Scientist: The target is mRNA interferase: MIGEYKRYDVVLIDFGENTIGSEQDGIRPAIIIQNDKGNIFSSTTIAMPITSNIKHLNQPTHALLKKSKENGLPYNSMILAECLRQVSEKRIIKKMGAIKNKEMREKIKEIYLANFEG

The starting minibinder is: MEIRIKNGLSPDEVERALRDLLERNGWTVKPPRYADIVIVVILSREDPPERAVVEIWRDEDTGEVAVEIDGDNDDVLDEIEALLAEVDRRH

Structure prediction before any mutation:
Amino acid sequence: MIGEYKRYDVVLIDFGENTIGSEQDGIRPAIIIQNDKGNIFSSTTIAMPITSNIKHLNQPTHALLKKSKENGLPYNSMILAECLRQVSEKRIIKKMGAIKNKEMREKIKEIYLANFEG
Amino acid sequence: MEIRIKNGLSPDEVERALRDLLERNGWTVKPPRYADIVIVVILSREDPPERAVVEIWRDEDTGEVAVEIDGDNDDVLDEIEALLAEVDRRH
């Protein structure tokens, strides 16, 4: 089957340990946000990291993401739209689940745009 | 595949016990990595070439240690499940 990763998949990514400054590093869950055509034809994708360290939830680029069987998260978490980055698909360790909730998908669009509009 | 450890060990203690058993059974086990409060263990071996990812954390709803096993081979999943059963039997 083709198209291993789709937008709104929750994946476990190894971001590496050689990041600089306040960049997100290590292994952590993330949400695929690249459109599905891009995911099919590219060996890279774009992802927003997720953290269980919920701080500064009122920041417009942050969103609460509650754990669920559907998304595969073991703890309630926060999405960091300001930390989005391109990653090689080789860095993806596994698919944990997906976000199918329409309200949560809309919120993800909102925090993405908030980062852009700044 | 999800497994529950009920013997009172912490996630770190489960990881250490599982690592010891995995290494004795021919697995190369990378140092544990931490995805926040989830311990991620990546293991491989060459003959046959096999790989698995194990996540270990404390389920805050039940207090039990949860272990999620992901691998491409049911025999590998069964092997790791058997080792976790051995970890669960220890004090």

Every structure and binding outcome here is computed, and none is measured. Is the first candidate, V38M/V40L/D70E, likely to gain or lose affinity?

Colleague: It is predicted to lose affinity. The mutations lengthen side chains on the binder's third and fifth strands. Neither version has a reliable placement on the target, so contacts cannot explain the loss. The start remains the working design.

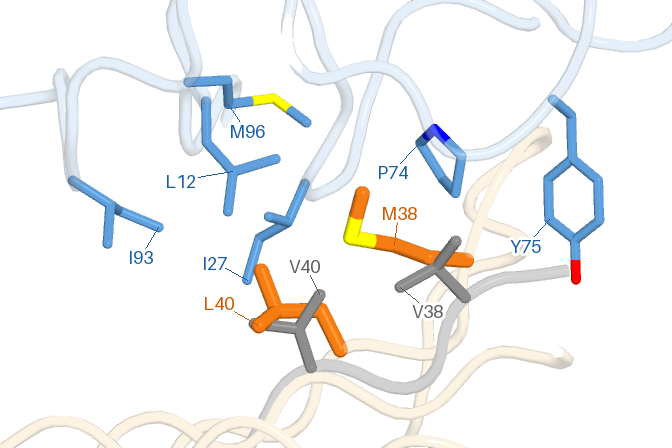
V38M and V40L near target L12, I27, P74 and Y75, with old side chains gray, new ones orange and target residues blue. Dashes in these pictures mark polar contacts in a single prediction; the description keeps to bonds found in a majority of the models.

Scientist: Could I37L weaken the interaction?

Colleague: Unlikely; it is predicted to strengthen it greatly. The binder now takes a well-defined position, with this loop leucine against target Y75. Isoleucine branches next to the backbone and leucine one carbon farther out, which may let the loop fit better. I37L joins the working design.

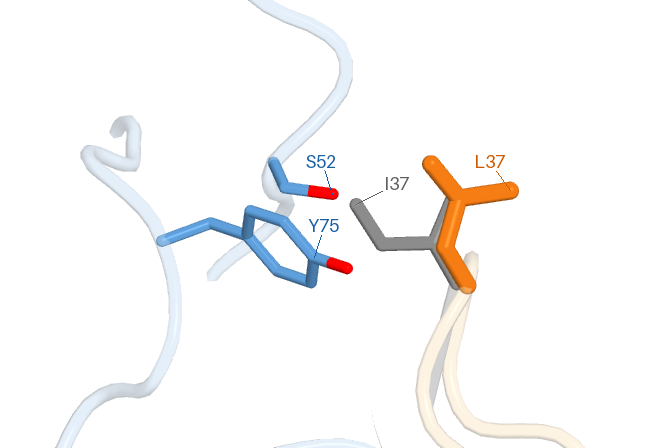
I37L with target S52 and Y75.

Scientist: Does I42A/E60L/D70L improve recognition of the target?

Colleague: No, predicted recognition is far worse, and the placement becomes uncertain. Alanine shortens a third-strand side chain that meets target I93. The leucines replace acids lying against target Y75 and K94. Any of these changes could contribute.

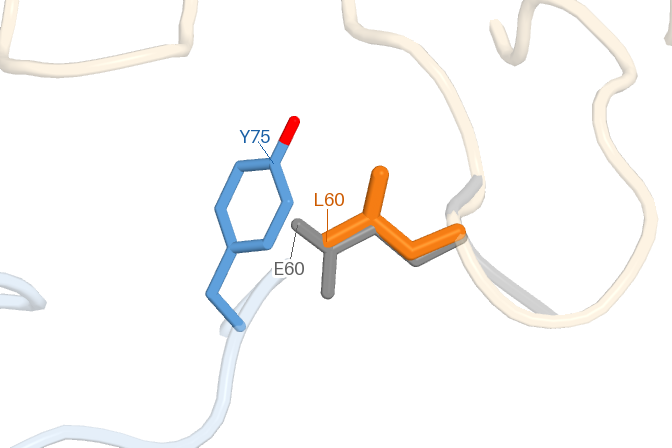
E60L beside target Y75, overlaid on the earlier design's pose.

Scientist: Would R33I/A35L/E55K strengthen the binder's grip?

Colleague: No, the modelled grip weakens sharply, leaving no dependable complex. In the working design, R33 and A35 on the second strand touch target I27. R33 also forms salt bridges with target D14 and E17, as fourth-strand E55 does with target K94. Removing one charge and reversing the other probably hurts, and leucine may crowd target I27.

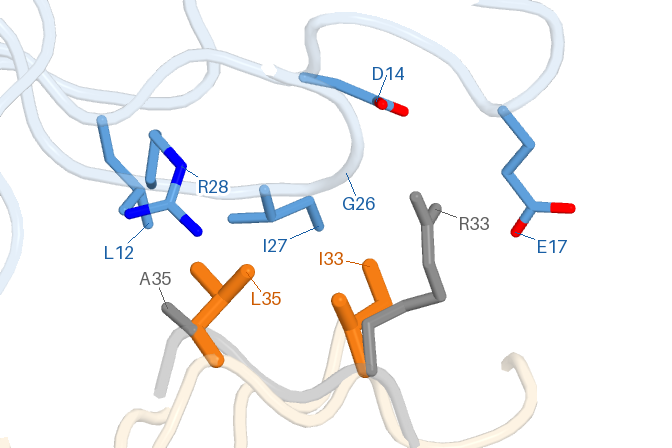
R33I and A35L near target D14, E17 and I27, overlaid on the earlier design's pose.

Scientist: Should L37I/V40P/V53I gain or lose affinity?

Colleague: A large loss is predicted, with no clear binding position. It restores the starting isoleucine at 37 and enlarges V53, which rests on target I93. Proline replaces the valine against target L12 and I27, and may disrupt the third strand because it lacks a backbone hydrogen-bond donor.

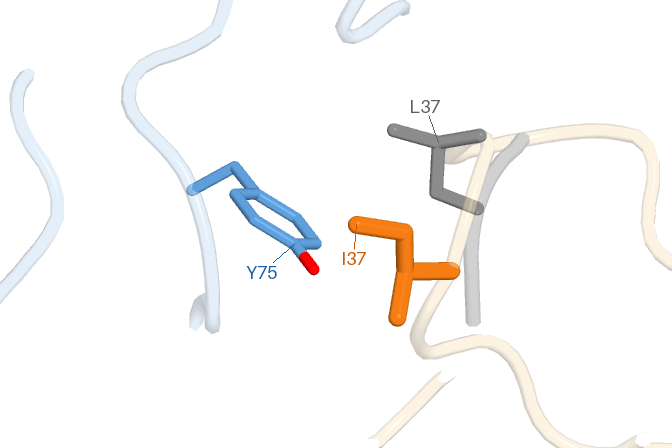
L37I with target Y75.

Scientist: Could V40A alone weaken the interaction?

Colleague: Yes, it is expected to weaken it severely, and the binder no longer settles convincingly. Valine suits a strand and reaches the hydrophobic target residues L12 and I27. Alanine is probably too short to cover them.

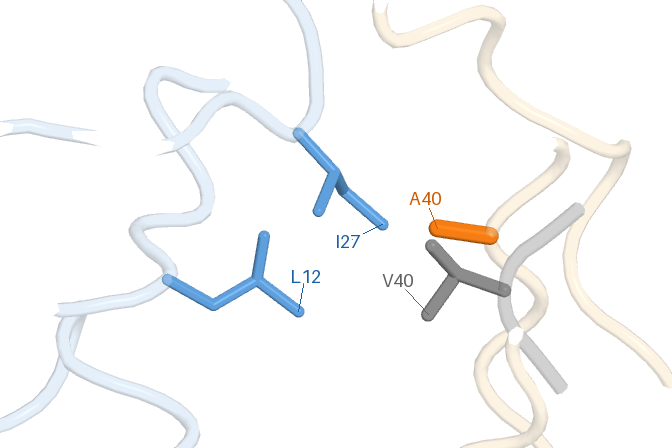
V40A with target L12 and I27.

Scientist: Does V53A/E60D/D61M confer better recognition?

Colleague: No, computed recognition falls steeply, and the complex is poorly defined. The candidate shortens side chains touching target I93 and Y75, while neutral methionine cannot keep the salt bridge from binder loop residue D61 to target K67. Their effects cannot be separated here.

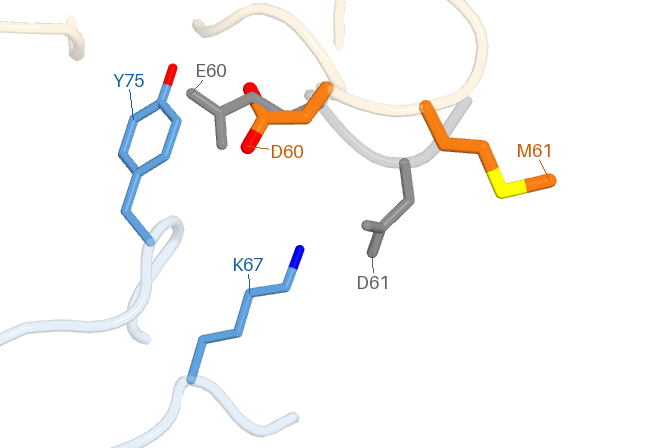
E60D and D61M near target K67 and Y75, overlaid on the earlier design's pose.

Scientist: Would Y34W/D61Y/E68V tighten the grip?

Colleague: No, predicted binding is much weaker, without a trustworthy placement. Binder strand residues Y34 and E68 only graze target I27 and K94, respectively, whereas D61 pairs with target K67. Losing that charge pair again is a plausible cause, though the other mutations may matter too.

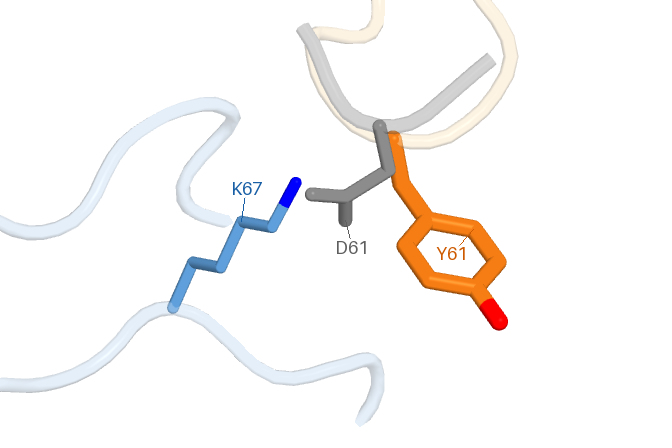
D61Y with target K67.

Scientist: Which way is affinity likely to move with D36T?

Colleague: Far down, by prediction, and the binding position becomes unclear. This loop aspartate makes a salt bridge with target R28 and nestles against target S52, hydrogen bonding to its side chain and backbone. Threonine is neutral and branched near the backbone, so it probably cannot reproduce that network.

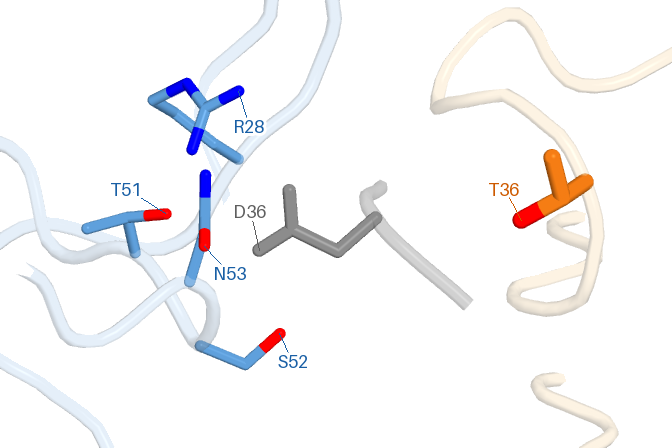
D36T near target R28, T51 and S52, overlaid on the earlier design's pose.

Scientist: Could W57K weaken binding?

Colleague: Yes, a large weakening is predicted, with no settled complex. The fourth-strand tryptophan lies against the rings of target P74 and Y75. A flexible, charged lysine is presumably a poor substitute for that broad aromatic face.

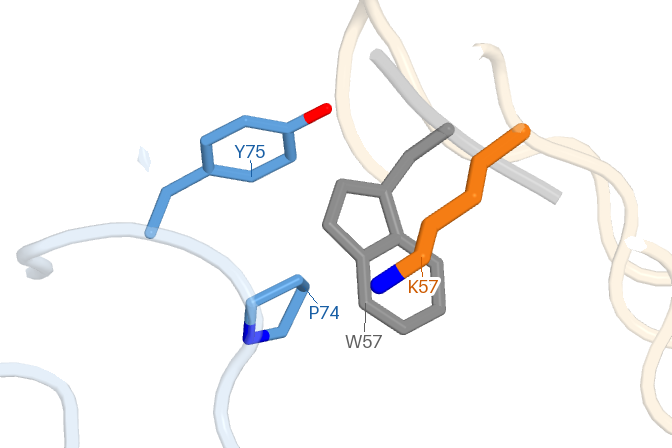
W57K with target P74 and Y75.

Scientist: Does R33H improve recognition?

Colleague: No, modelled recognition worsens. Histidine still touches target I27, but the salt bridges to target D14 and E17 disappear, as does binder A35's contact with I27. This acidic patch seems to prefer arginine's reach and positive charge.

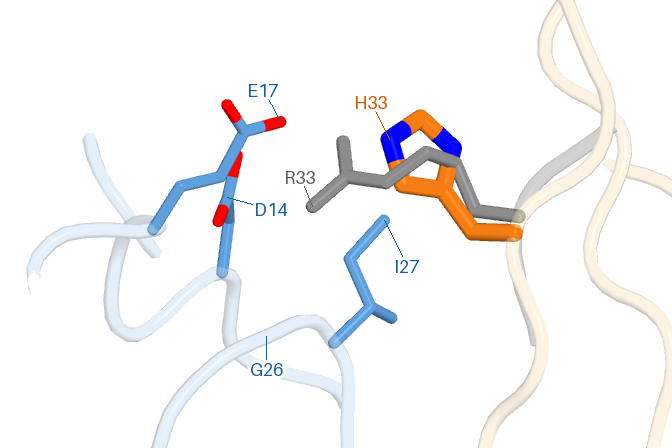
R33H with target D14, E17 and I27.

Scientist: Would D36N/L37P/D61N strengthen the grip?

Colleague: No, it is predicted to weaken greatly. Binder N36 has a backbone hydrogen bond to target S52 but no salt bridge to target R28, and N61 only brushes target K67. P37 still meets target Y75. The amides resemble the acids in size, which suggests that charge matters, although proline could also strain the loop.

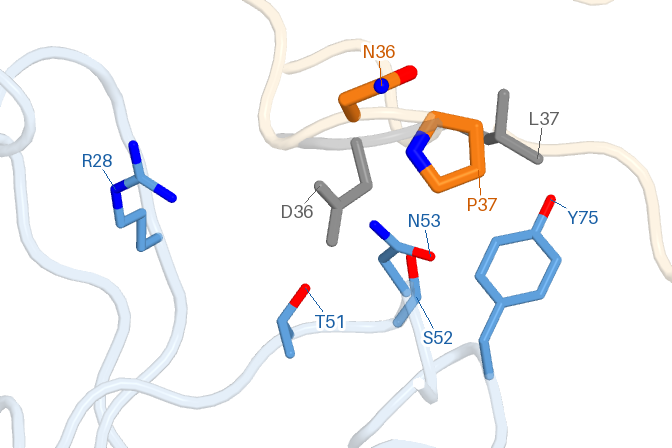
D36N and L37P with target R28, S52 and Y75.

Scientist: Is E55Y/R58M/E60L likely to raise or lower affinity?

Colleague: Predicted affinity drops a long way, and the placement is unreliable. Tyrosine cannot make E55's salt bridge to target K94. Binder R58 and E60 both contact target Y75, R58 through a backbone hydrogen bond that methionine could in principle keep. No single mutation can be blamed.

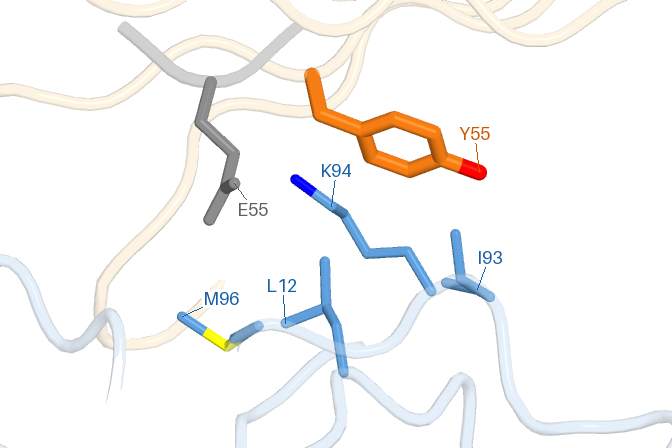
E55Y with target L12, I93, K94 and M96.

Scientist: Could P32G/V40K/E55F weaken the interaction?

Colleague: Yes, the computed interaction is far weaker, and the binder shifts. K40 loses valine's contacts with target L12 and I27, while F55 trades the salt bridge to target K94 for contact with target L12 and M96. Loop residue G32 now skims target I27. Binder K30 takes over target D14 and I27 from R33, which pairs with target D25, and binder A35 leaves I27. The new contacts apparently do not repay the losses.

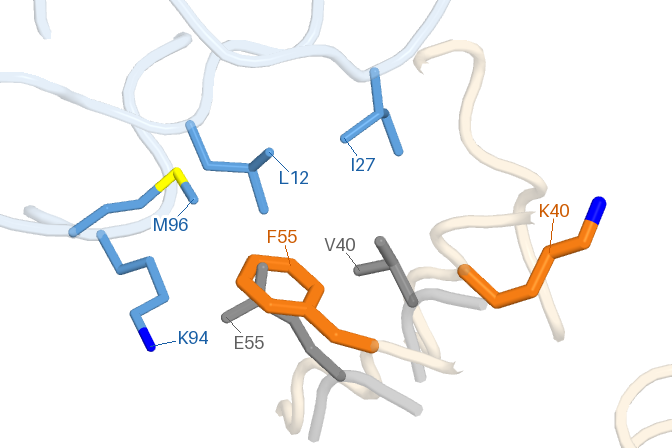
E55F and V40K with target L12, I27, K94 and M96.

Scientist: Does E55Q confer improved recognition?

Colleague: No, predicted recognition is about the same, so the working design stays. Glutamine replaces the salt bridge to target K94 with a hydrogen bond, suggesting that a neutral polar partner is enough here.

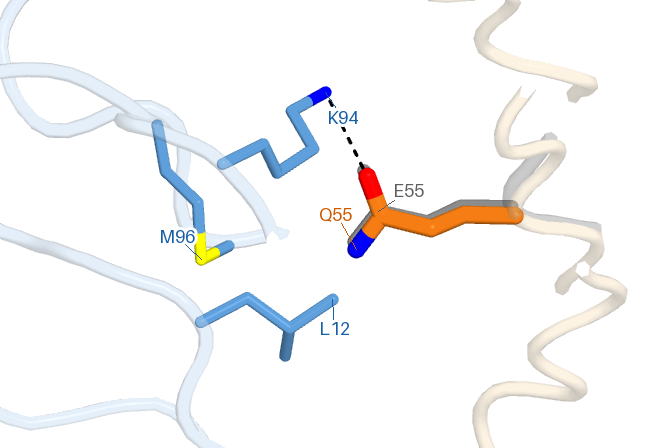
E55Q with target L12, K94 and M96.

Scientist: Would I42L/E60D/E68R strengthen the grip?

Colleague: Yes, modelled binding strengthens, and all three enter the working design. R68 on the fifth strand hydrogen bonds to the backbone of target G72, despite sitting near the positive target K94. D60 keeps the contact with target Y75, L42 only grazes target I93, and binder R33 now leans on target E17. The new hydrogen bond may help, but no candidate isolates it.

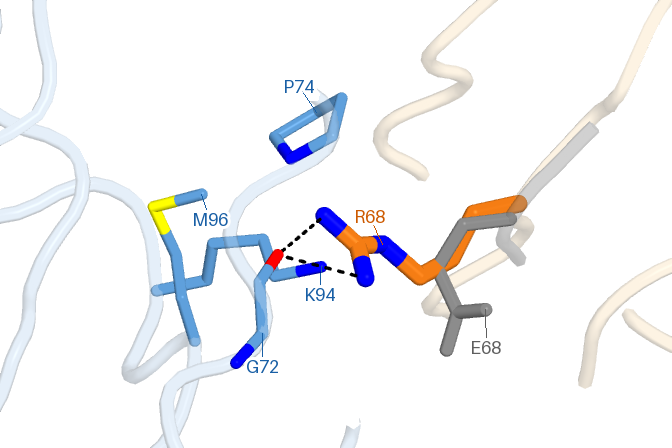
E68R with target G72, P74 and K94.

Scientist: Is I3V/L37E/L77V likely to gain or lose affinity?

Colleague: It is predicted to gain, and these mutations are kept too. Binder positions 3, in the first strand, and 77, in the second helix, have no consistent target contact before or after. E37 touches target Y75 more lightly than leucine does. The contacts do not explain the gain, but they suggest that position 37 need not be hydrophobic.

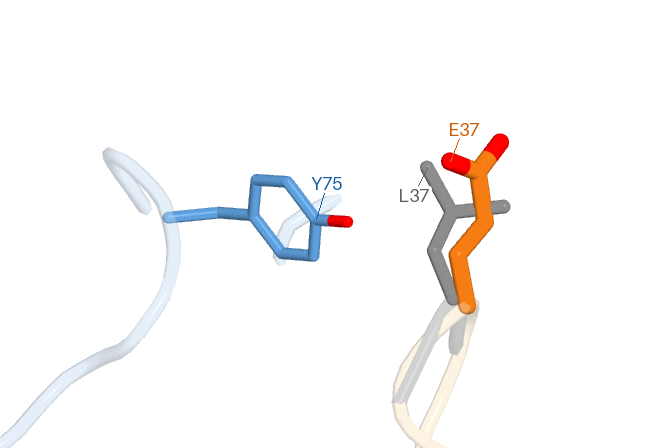
L37E with target Y75.

Scientist: Which design comes out best overall?

Colleague: The one carrying I3V/I37E/I42L/E60D/E68R/L77V, which is predicted to bind far better than the start. Its sequence is: MEVRIKNGLSPDEVERALRDLLERNGWTVKPPRYADEVIVVLLSREDPPERAVVEIWRDDDTGEVAVRIDGDNDDVVDEIEALLAEVDRRH

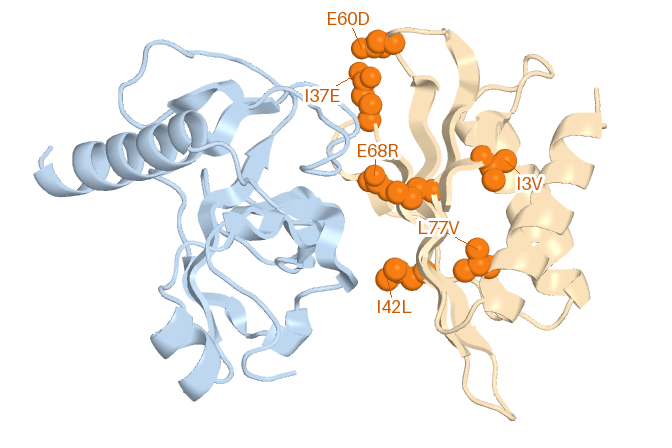
The final complex, with the target pale blue, the binder pale orange and side chains that differ from the start as orange spheres.

Scientist: What does this target want from a binder?

Colleague: The predictions favor a hydrophobic sheet face: binder V40 against target L12 and I27, V53 against target I93, and V38 and aromatic W57 against target P74 and Y75. Around it they favor complementary charges: binder D36 at target R28, with hydrogen bonds to target T51 and S52; R33 at target D14; D59 and D61 at target K67; and E55 and D70 at target K94. Single mutations give the clearest support to binder D36, V40, W57 and R33, while position 55 also accepts glutamine.

They argue against shrinking V40, putting lysine in place of W57, or removing the charge at 33 or 36. At binder position 37, they favor leucine or, alongside other mutations, glutamate, with isoleucine the side chain to avoid.